A phenylalanine, set between a glutamate and a methionine, stands out on one helix of the target, a DNA-binding helix-turn-helix protein from Eubacteriales. The binder is a nanobody. All structures and binding effects described here are computed; none are measured.

Target sequence: MGVKNRLKEIRMREFMKNSSEFANFIGISLSTYSQIESNKQQGNIETILKISTALNRKVEDIWYLED

Starting nanobody: QVQLVESGGGLVQAGGSLRLSCAASGSISSINTMGWYRQAPGKERELVAAIIIGNGRTYYADSVKGRFTISRDNAKNTVYLQMNSLKPEDTAVYYCAASLAASLGRYWGQGTQVTVSS

Structure prediction before any mutation:
């Protein structure tokens, strides 16, 4: 069981932006965004809430547990 | 359960303007984002502009920045695309789309043709 996210799907399907443009839209660094999107790190709570607020989506609508 | 109806397309000369409208009905409280996409013959559908309903944030494709403006009318559940300084390259079928908050579900309109003549 681990945490997964829907960020790539949201970025590509809804916004059609590259990672740099999307990170800028959200208001976080590209390095931080890329590691979170690729699931190399989960991000701290402040970063998670910044993303959730920027996209106007609940945290649980972006991140989920997968068995 | 969300219906989207586009209007405002047509034929216009290069340099001209058009305003597209997209009226949403049905279970509209579930909509998180509305946007405009376009597809020219032989090309992939591409995003033109989007607006996040809850906070009003917008974004645009690079090819339309400074020329197109997306806006919404909260009272009518309608999103508009103001297209200024139109170019022949803007010729396409324009689709309205709505994305849901709790899922990756999307709804599409039927499309409206925009033709820009030189």
């Amino acid at each position: 069981m681990g945490v997964k996210n829907r960020l790539k799907e949201i970025r590509m399907r809804e916004f059609m932006k590259n990672s740099s443009e999307f990170a800028n839209f959200i208001g976080i660094s590209l390095s931080t965004y890329s590691q979170i999107e690729s699931n190399k790190q989960q991000g701290n709570i402040e970063t998670i809430l910044k993303i959730s607020t920027a996209l106007n989506r609940k945290v649980e609508d972006i991140w989920y547990l997968e068995d | 359960q969300v219906q989207l109806v586009e209007s405002g397309g047509g034929l216009v000369q290069a340099g001209g303007s058009l305003r597209l409208s997209c009226a949403a009905s049905g279970s509209i409280s579930s909509i998180n984002t509305m946007g405009w996409y376009r597809q020219a013959p032989g090309k992939e559908r591409e995003l033109v502009a989007a607006i996040i309903i809850g906070n009003g944030r917008t974004y645009y494709a690079d090819s339309v920045k400074g020329r197109f403006t997306i806006s919404r009318d909260n009272a009518k559940n309608t999103v508009y695309l103001q297209m200024n300084s139109l170019k022949p390259e803007d010729t396409a079928v324009y689709y309205c789309a709505a994305s849901l908050a709790a899922s990756l579900g999307r709804y599409w309109g039927q499309g409206t043709q925009v033709t820009v003549s030189s």

Residues are numbered sequentially along each chain, not by an antibody scheme. Each candidate is made from and compared with the parent sequence, the best design so far.

Should the nanobody bind worse with Ala50→Ile, in CDR2?

Result: No, it is predicted to bind better, and Ile50 is kept. The starting nanobody has no reliable placement on the target, whereas this candidate rests Ile50 against target Phe15. The larger hydrophobic side chain probably reaches a ring that alanine cannot.

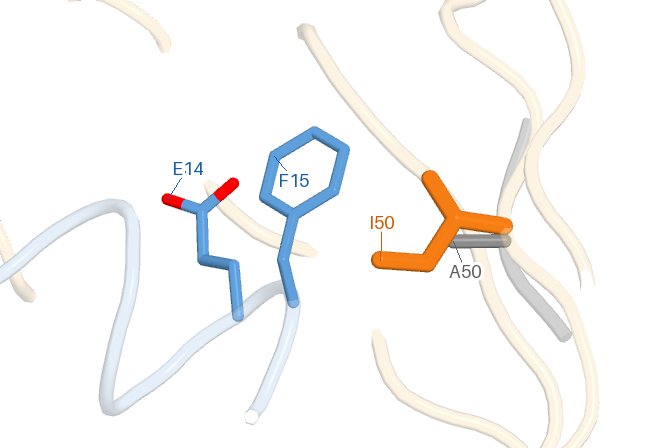
Ala50→Ile beside target Glu14 and Phe15, with the old side chain gray, the new one orange and target residues blue. The close-ups each come from a single predicted structure, whose polar contacts are dashed; a bond that most other predictions lack is treated as absent in the text.

Would Ser103→Thr, in CDR3, strengthen the binder's grip?

Result: No, predicted binding stays roughly where it is, and serine remains. Ser103 only grazes target Arg57, and threonine makes no lasting contact. Binder Leu104 gains packing against target Ile10, without evident benefit.

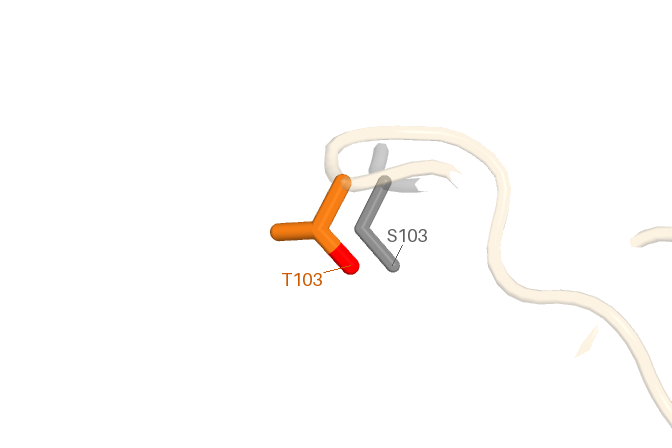
Ser103→Thr, with no target residue near enough to draw.

Where does a candidate with Gly54→Ala and Tyr59→Ala in CDR2, plus Ala101→Arg in CDR3, land relative to the parent sequence?

Result: Far above it in predicted binding, and all three changes carry forward. Position 54 brushes target Asn56 before and after. Tyr59 lies against target Phe15, Lys17 and Phe25, while alanine keeps only Phe25. Position 101 goes from skimming target Arg57 and Asp61 to a backbone hydrogen bond with that arginine.

Elsewhere, binder Ser99 gains a hydrogen bond to target Glu14, and the backbones of binder Tyr60 and Ser103 bond to target Lys17 and Arg57, respectively. Binder Asn55 loses its bond to the backbone of target Thr53. Removing the bulky tyrosine may let the nanobody settle differently, but no single change can be credited.

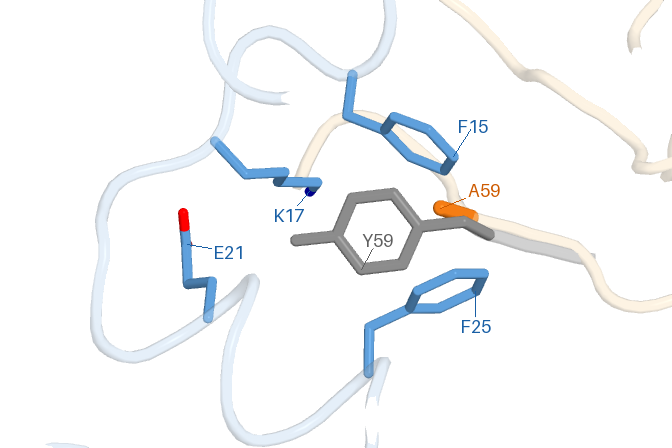
Tyr59→Ala with target Phe15, Lys17, Glu21 and Phe25.

Would adopting Arg101→Asn, Ser103→Thr and Leu104→Pro, all in CDR3, improve the binder?

Result: No, the prediction is a large setback, and the changes are dropped. In the parent sequence, the backbones of Arg101 and Ser103 bond to target Arg57, and Leu104 rests on target Arg6, Glu9 and Ile10. The candidate cannot be placed with confidence. Proline may distort the loop, though its effect is not isolated.

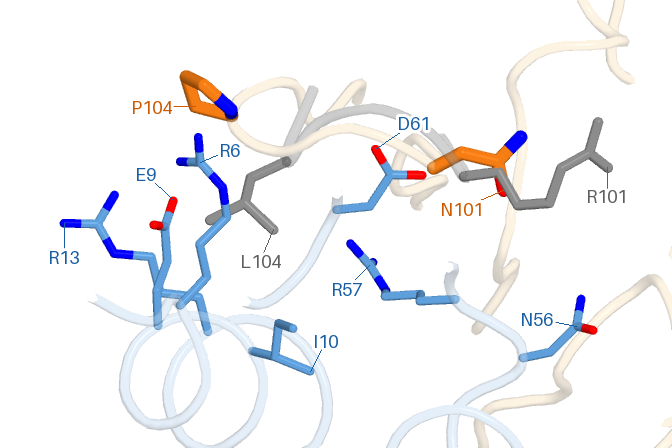
Leu104→Pro and Arg101→Asn, with target residues including Arg6, Glu9, Ile10 and Arg57.

Should Ser103→Thr alone make the current parent sequence bind worse?

Result: No, it is expected to bind about the same, and serine stays. Either residue hydrogen-bonds to target Arg57 through its backbone, which plausibly explains why an extra methyl group matters little.

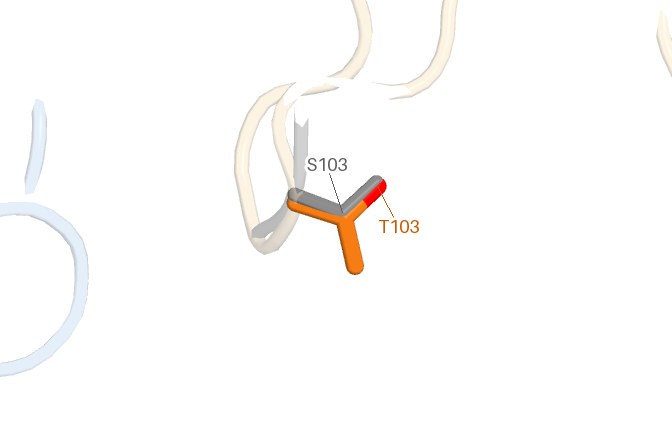
Ser103→Thr, with no target residue within drawing range.

Would Arg57→Leu, in the binder's CDR2, tighten its hold?

Result: No, it weakens the predicted hold and is not kept. Binder Arg57 lies against target Phe25 and hydrogen-bonds to its backbone. Leucine preserves the packing, but its side chain cannot donate a hydrogen bond, a likely reason for the loss.

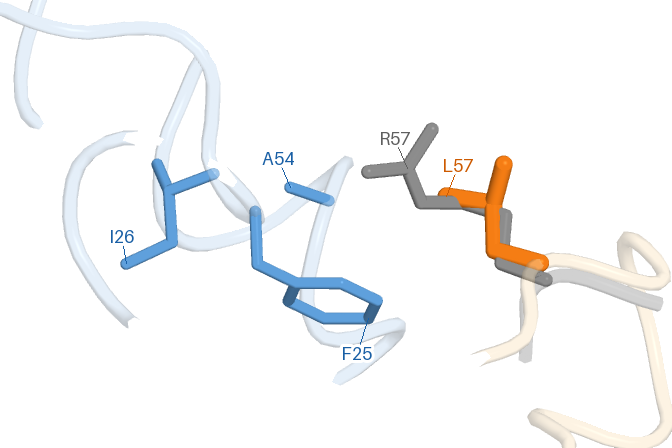
Binder Arg57→Leu beside target Phe25, Ile26 and Ala54.

Where does Arg106→Leu, in CDR3, stand against the parent sequence?

Result: Below it in modelled binding, so arginine stays. Arg106 hydrogen-bonds to the backbone of target Arg13, despite sitting near that residue's positive charge. Leucine instead leans on target Glu14, and binder Thr33 loses its hydrogen bond to that glutamate. Relieving the charge repulsion apparently does not make up for losing the long, polar side chain.

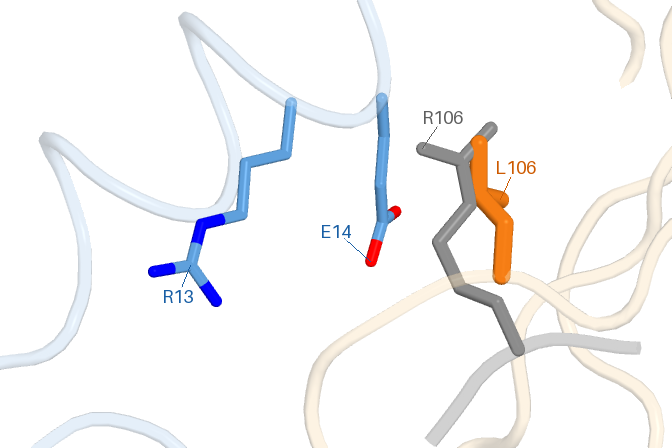
Arg106→Leu with target Arg13 and Glu14.

Would swapping the parent sequence for one with Leu100→Asp, Arg101→Asp and Arg106→Gly be an improvement?

Result: No, computed binding is far worse, and the candidate is set aside. These CDR3 positions supply backbone bonds to target Arg57 and, at 106, the bond to target Arg13. With the changes, no dependable binding arrangement emerges. Added negative charge near target Asp61 could contribute, but the effects cannot be separated.

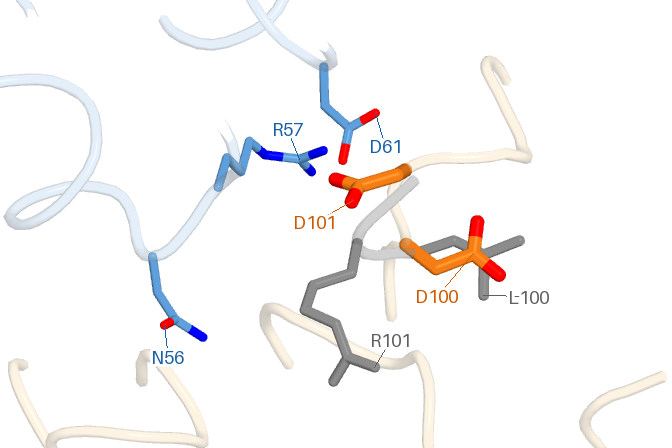
Arg101→Asp and Leu100→Asp laid onto the parent sequence's pose, with target Asn56, Arg57 and Asp61.

Should a candidate with Ser103→Gly bind worse than the parent sequence?

Result: Yes, it is predicted to bind far worse, and serine is retained. Position 103 loses its backbone bond to target Arg57 and has no stable contact left. Binder Ser99 also loses its bond to target Glu14, and binder Leu104 leaves target Ile10. Since threonine is tolerated here, glycine's flexibility may be the problem, loosening the loop that presents these groups.

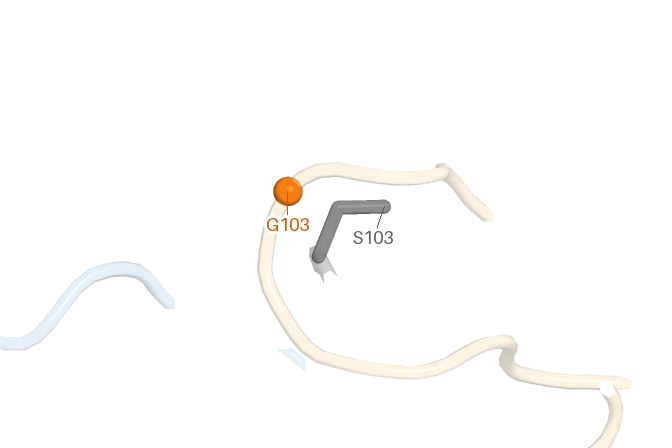
Ser103→Gly, with the old binder laid onto the new pose and no target residue close enough to show.

Would Asn55→Leu, in the binder's CDR2, strengthen its grip?

Result: Yes, it strengthens predicted binding and joins the parent sequence. Asparagine makes only glancing contact with target Thr53, Ala54 and Asn56, while leucine sits against Asn56. A polar group with no steady hydrogen-bond partner probably offers less here than a nonpolar one that fits the surface.

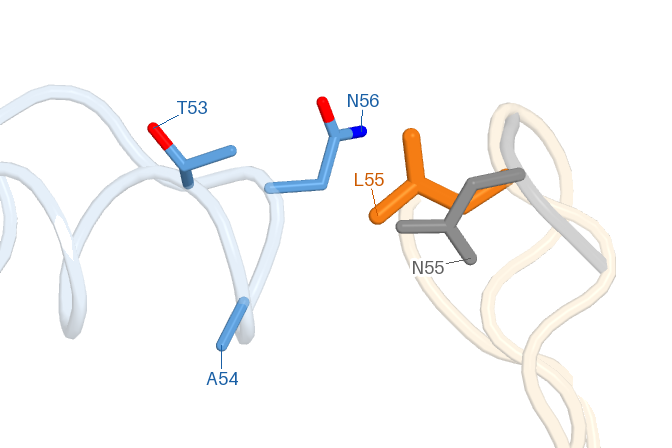
Binder Asn55→Leu beside target Thr53, Ala54 and Asn56.

Where does Ile52→Tyr, also in CDR2, land relative to the parent sequence?

Result: Far below it in the prediction, so isoleucine stays. Ile52 nestles against target Phe25, Leu55 and Asn56. Tyrosine gives up Asn56, reaches target Phe15 and hydrogen-bonds to target Glu14.

Binder Arg57, Arg106 and Trp108 gain packing on target Ala54, Arg13 and Met16, respectively. However, binder Leu47 leaves Met16, binder Tyr60 loses its backbone bond to target Lys17, and binder Lys65 moves away from that lysine. The large ring seems to shift the whole interface, so new contacts need not mean a better fit.

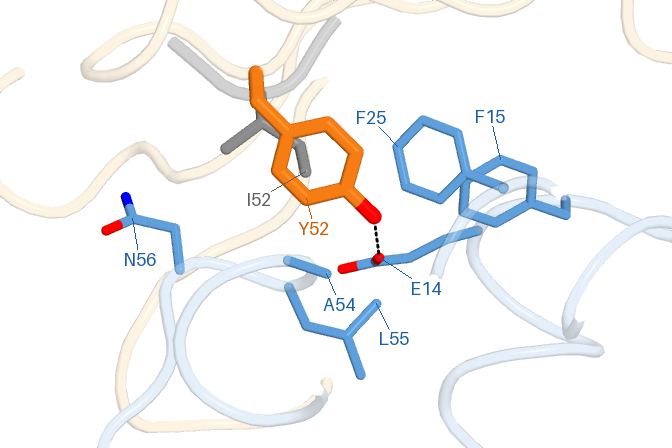
Ile52→Tyr among target Glu14, Phe15, Phe25, Ala54, Leu55 and Asn56.

Would taking on Asn32→Phe in CDR1, with Ser99→Thr and Leu100→Asn in CDR3, improve the design?

Result: No, it is a large predicted setback and is discarded. In the parent sequence, Asn32 lies against target Asn56 and hydrogen-bonds both to it and to the backbone of target Leu55. Ser99 bonds to target Glu14, and the Leu100 backbone to target Arg57. The candidate has no convincing placement. Phenylalanine cannot reproduce asparagine's side-chain bonds, but it may not be the only cause.

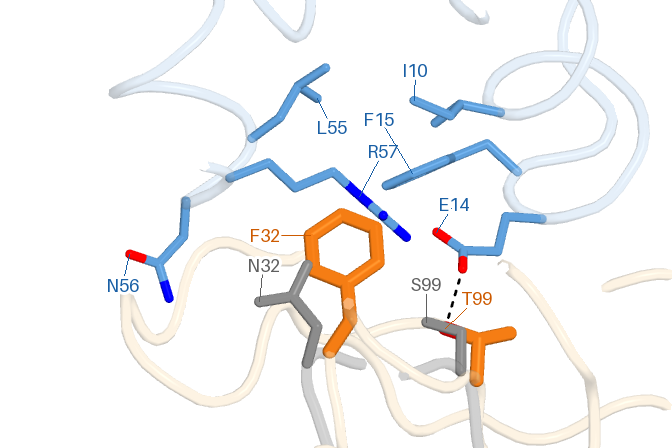
Asn32→Phe and Ser99→Thr, with target residues including Glu14, Leu55 and Asn56.

Should Ser99→Phe, Arg101→Glu and Leu104→Lys together make binding worse?

Result: Yes, binding is expected to be far worse, and none is kept. Phe99 still touches target Glu14 but cannot bond to it as serine does. Glu101 merely grazes target Asp61, and Lys104 abandons the patch formed by target Arg6, Glu9 and Ile10. The backbone bonds from positions 100, 101 and 103 to target Arg57 disappear, as does binder Asn32's packing on target Asn56. Added bulk and altered charge may jointly dislodge CDR3.

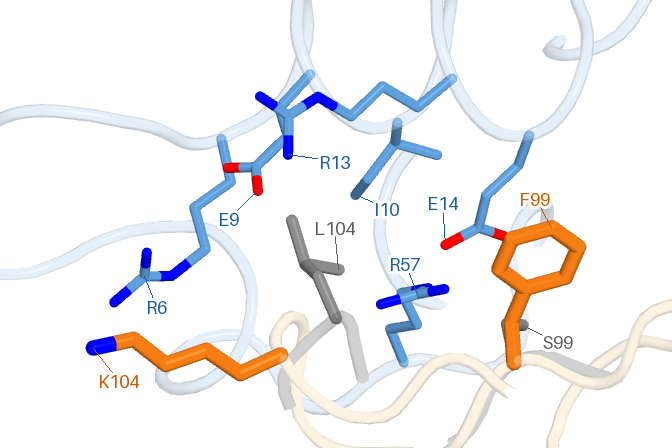
Ser99→Phe and Leu104→Lys with target Arg6, Glu9, Ile10, Arg13, Glu14 and Arg57.

Would the binder grip more firmly with Thr33→Lys, Leu55→Tyr and Ala102→Leu, one in each CDR?

Result: No, the modelled grip is far weaker, and the parent sequence stands. Thr33 and Ala102 lightly touch target Glu14 and Asp61, respectively, while binder Leu55 rests on target Asn56. All the replacements are larger, so crowding is plausible, but the candidate's position is too uncertain to locate the trouble.

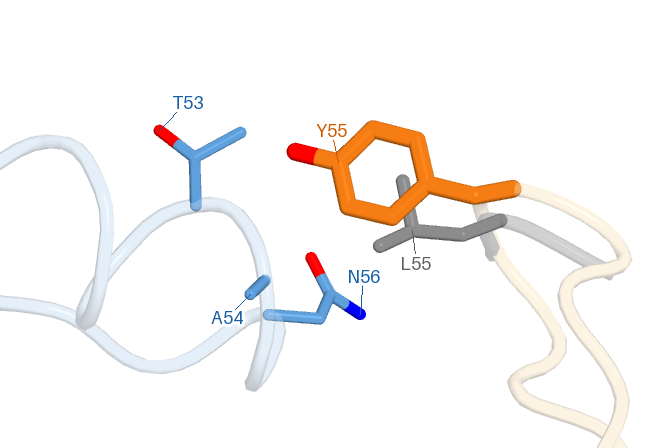
Binder Leu55→Tyr with target Thr53, Ala54 and Asn56.

Where does Arg106→Pro land relative to the parent sequence?

Result: Below it in predicted binding, and it is not adopted. Proline only brushes target Arg13, without arginine's hydrogen bond, and binder Ser103 loses its backbone bond to target Arg57. The rigid ring may reshape the neighbouring stretch of CDR3.

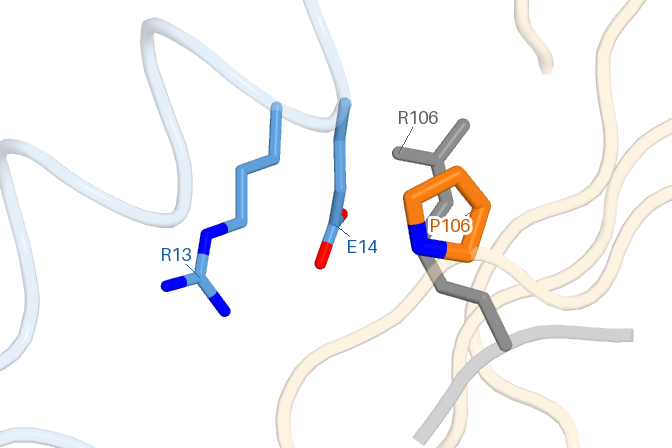
Arg106→Pro beside target Arg13 and Glu14.

Would swapping in Ser99→Thr on its own improve the binder?

Result: No, the prediction is a sideways move, so serine stays. Threonine remains against target Glu14 but loses the hydrogen bond. Binder Thr33 gains packing on that glutamate, while binder Asn32 loses packing on target Asn56. The serine's bond appears dispensable, at least when nearby packing can adjust.

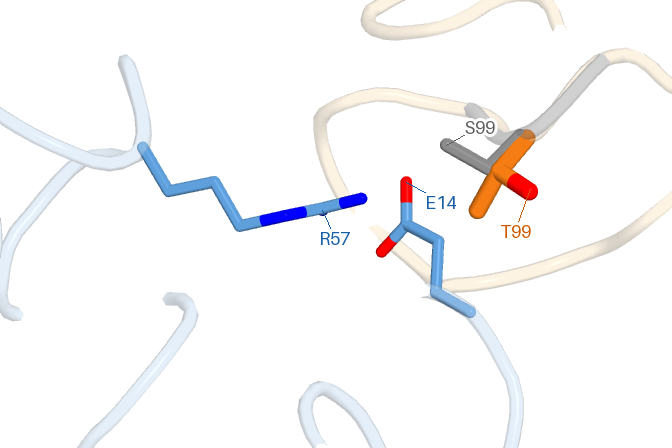
Ser99→Thr with target Glu14 and Arg57.

Should the nanobody bind worse with Arg106→Asn?

Result: Yes, it is computed to bind far worse, and arginine is retained. Asparagine keeps the hydrogen bond to the backbone of target Arg13 and removes the like-charge pairing there. Binder Lys65 moves away from target Lys17, and binder Ser99 loses its bond to target Glu14. These contacts do not explain so large a drop, but they suggest that Arg106 offers more than its hydrogen bond.

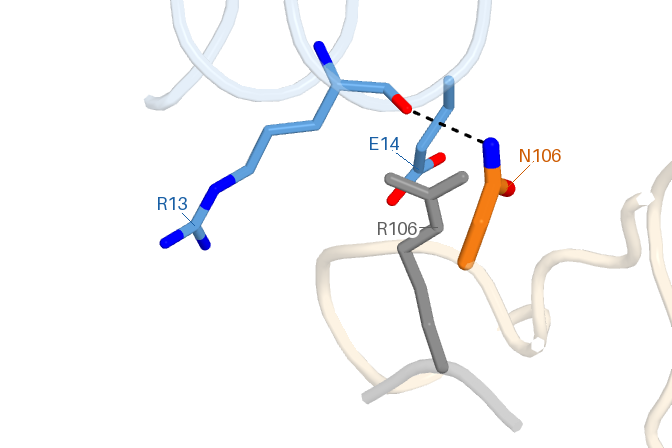
Arg106→Asn next to target Arg13 and Glu14.

Would Leu104→Ser strengthen the hold on the target?

Result: No, it weakens predicted binding, and leucine stays. Leu104 covers target Arg6, Glu9 and Ile10, whereas serine finds no steady partner, and binder Ser103 loses its backbone bond to target Arg57. Leucine probably anchors the loop against the isoleucine and the nonpolar stems of the charged residues.

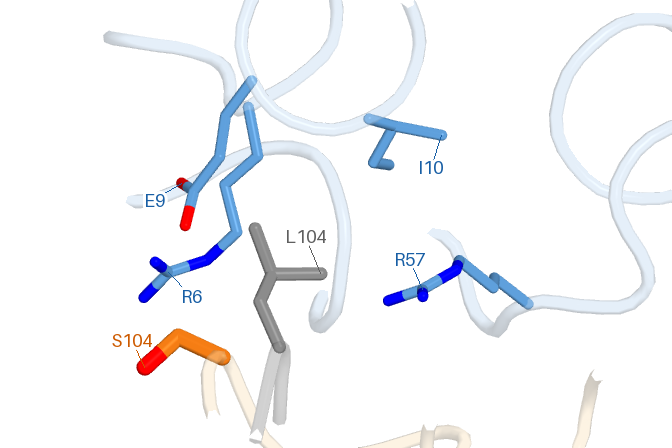
Leu104→Ser with target Arg6, Glu9, Ile10 and Arg57.

The best design overall carries Ala50→Ile, Gly54→Ala, Asn55→Leu, Tyr59→Ala and Ala101→Arg. It is predicted to bind far better than the starting nanobody, and its interface is modelled with confidence.

Final nanobody: QVQLVESGGGLVQAGGSLRLSCAASGSISSINTMGWYRQAPGKERELVAIIIIALGRTAYADSVKGRFTISRDNAKNTVYLQMNSLKPEDTAVYYCAASLRASLGRYWGQGTQVTVSS

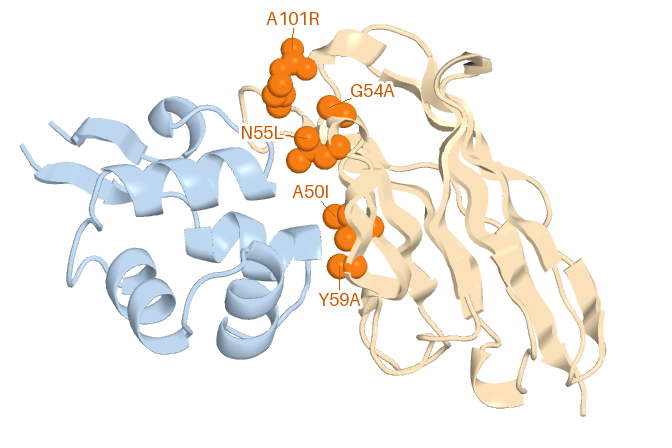
The whole final complex, with the target pale blue, the binder pale orange and side chains that differ from the start as orange spheres.

What does this target want from a binder?

In CDR2, the predictions favor medium-sized aliphatic side chains: Ile50 against target Glu14 and Phe15, Ile52 against target Phe25, Leu55 and Asn56, and binder Leu55 against target Asn56. Binder Arg57 adds hydrogen bonds to the target backbone at Phe25 and Ala54. Ala54, Ala59 and Arg101 in the binder are supported only as a group.

In CDR3, they favor a loop that presents the backbone of positions 100, 101 and 103 to target Arg57. Serine or threonine serves at 99 and at 103, leucine suits 104, and arginine outperforms every replacement tried at 106, despite the nearby positive charge. Binder Asn32 and the framework residues Tyr37, Leu47 and Tyr60 extend the modelled interface, though none is tested alone.

The single changes to avoid are tyrosine at 52, leucine at 57, glycine at 103, serine at 104, and leucine, proline or asparagine at 106. Candidates that put acidic residues at 100 or 101 also fare badly, although always alongside other changes. Overall, the predictions favor snug nonpolar packing in CDR2 with the shape of CDR3 preserved.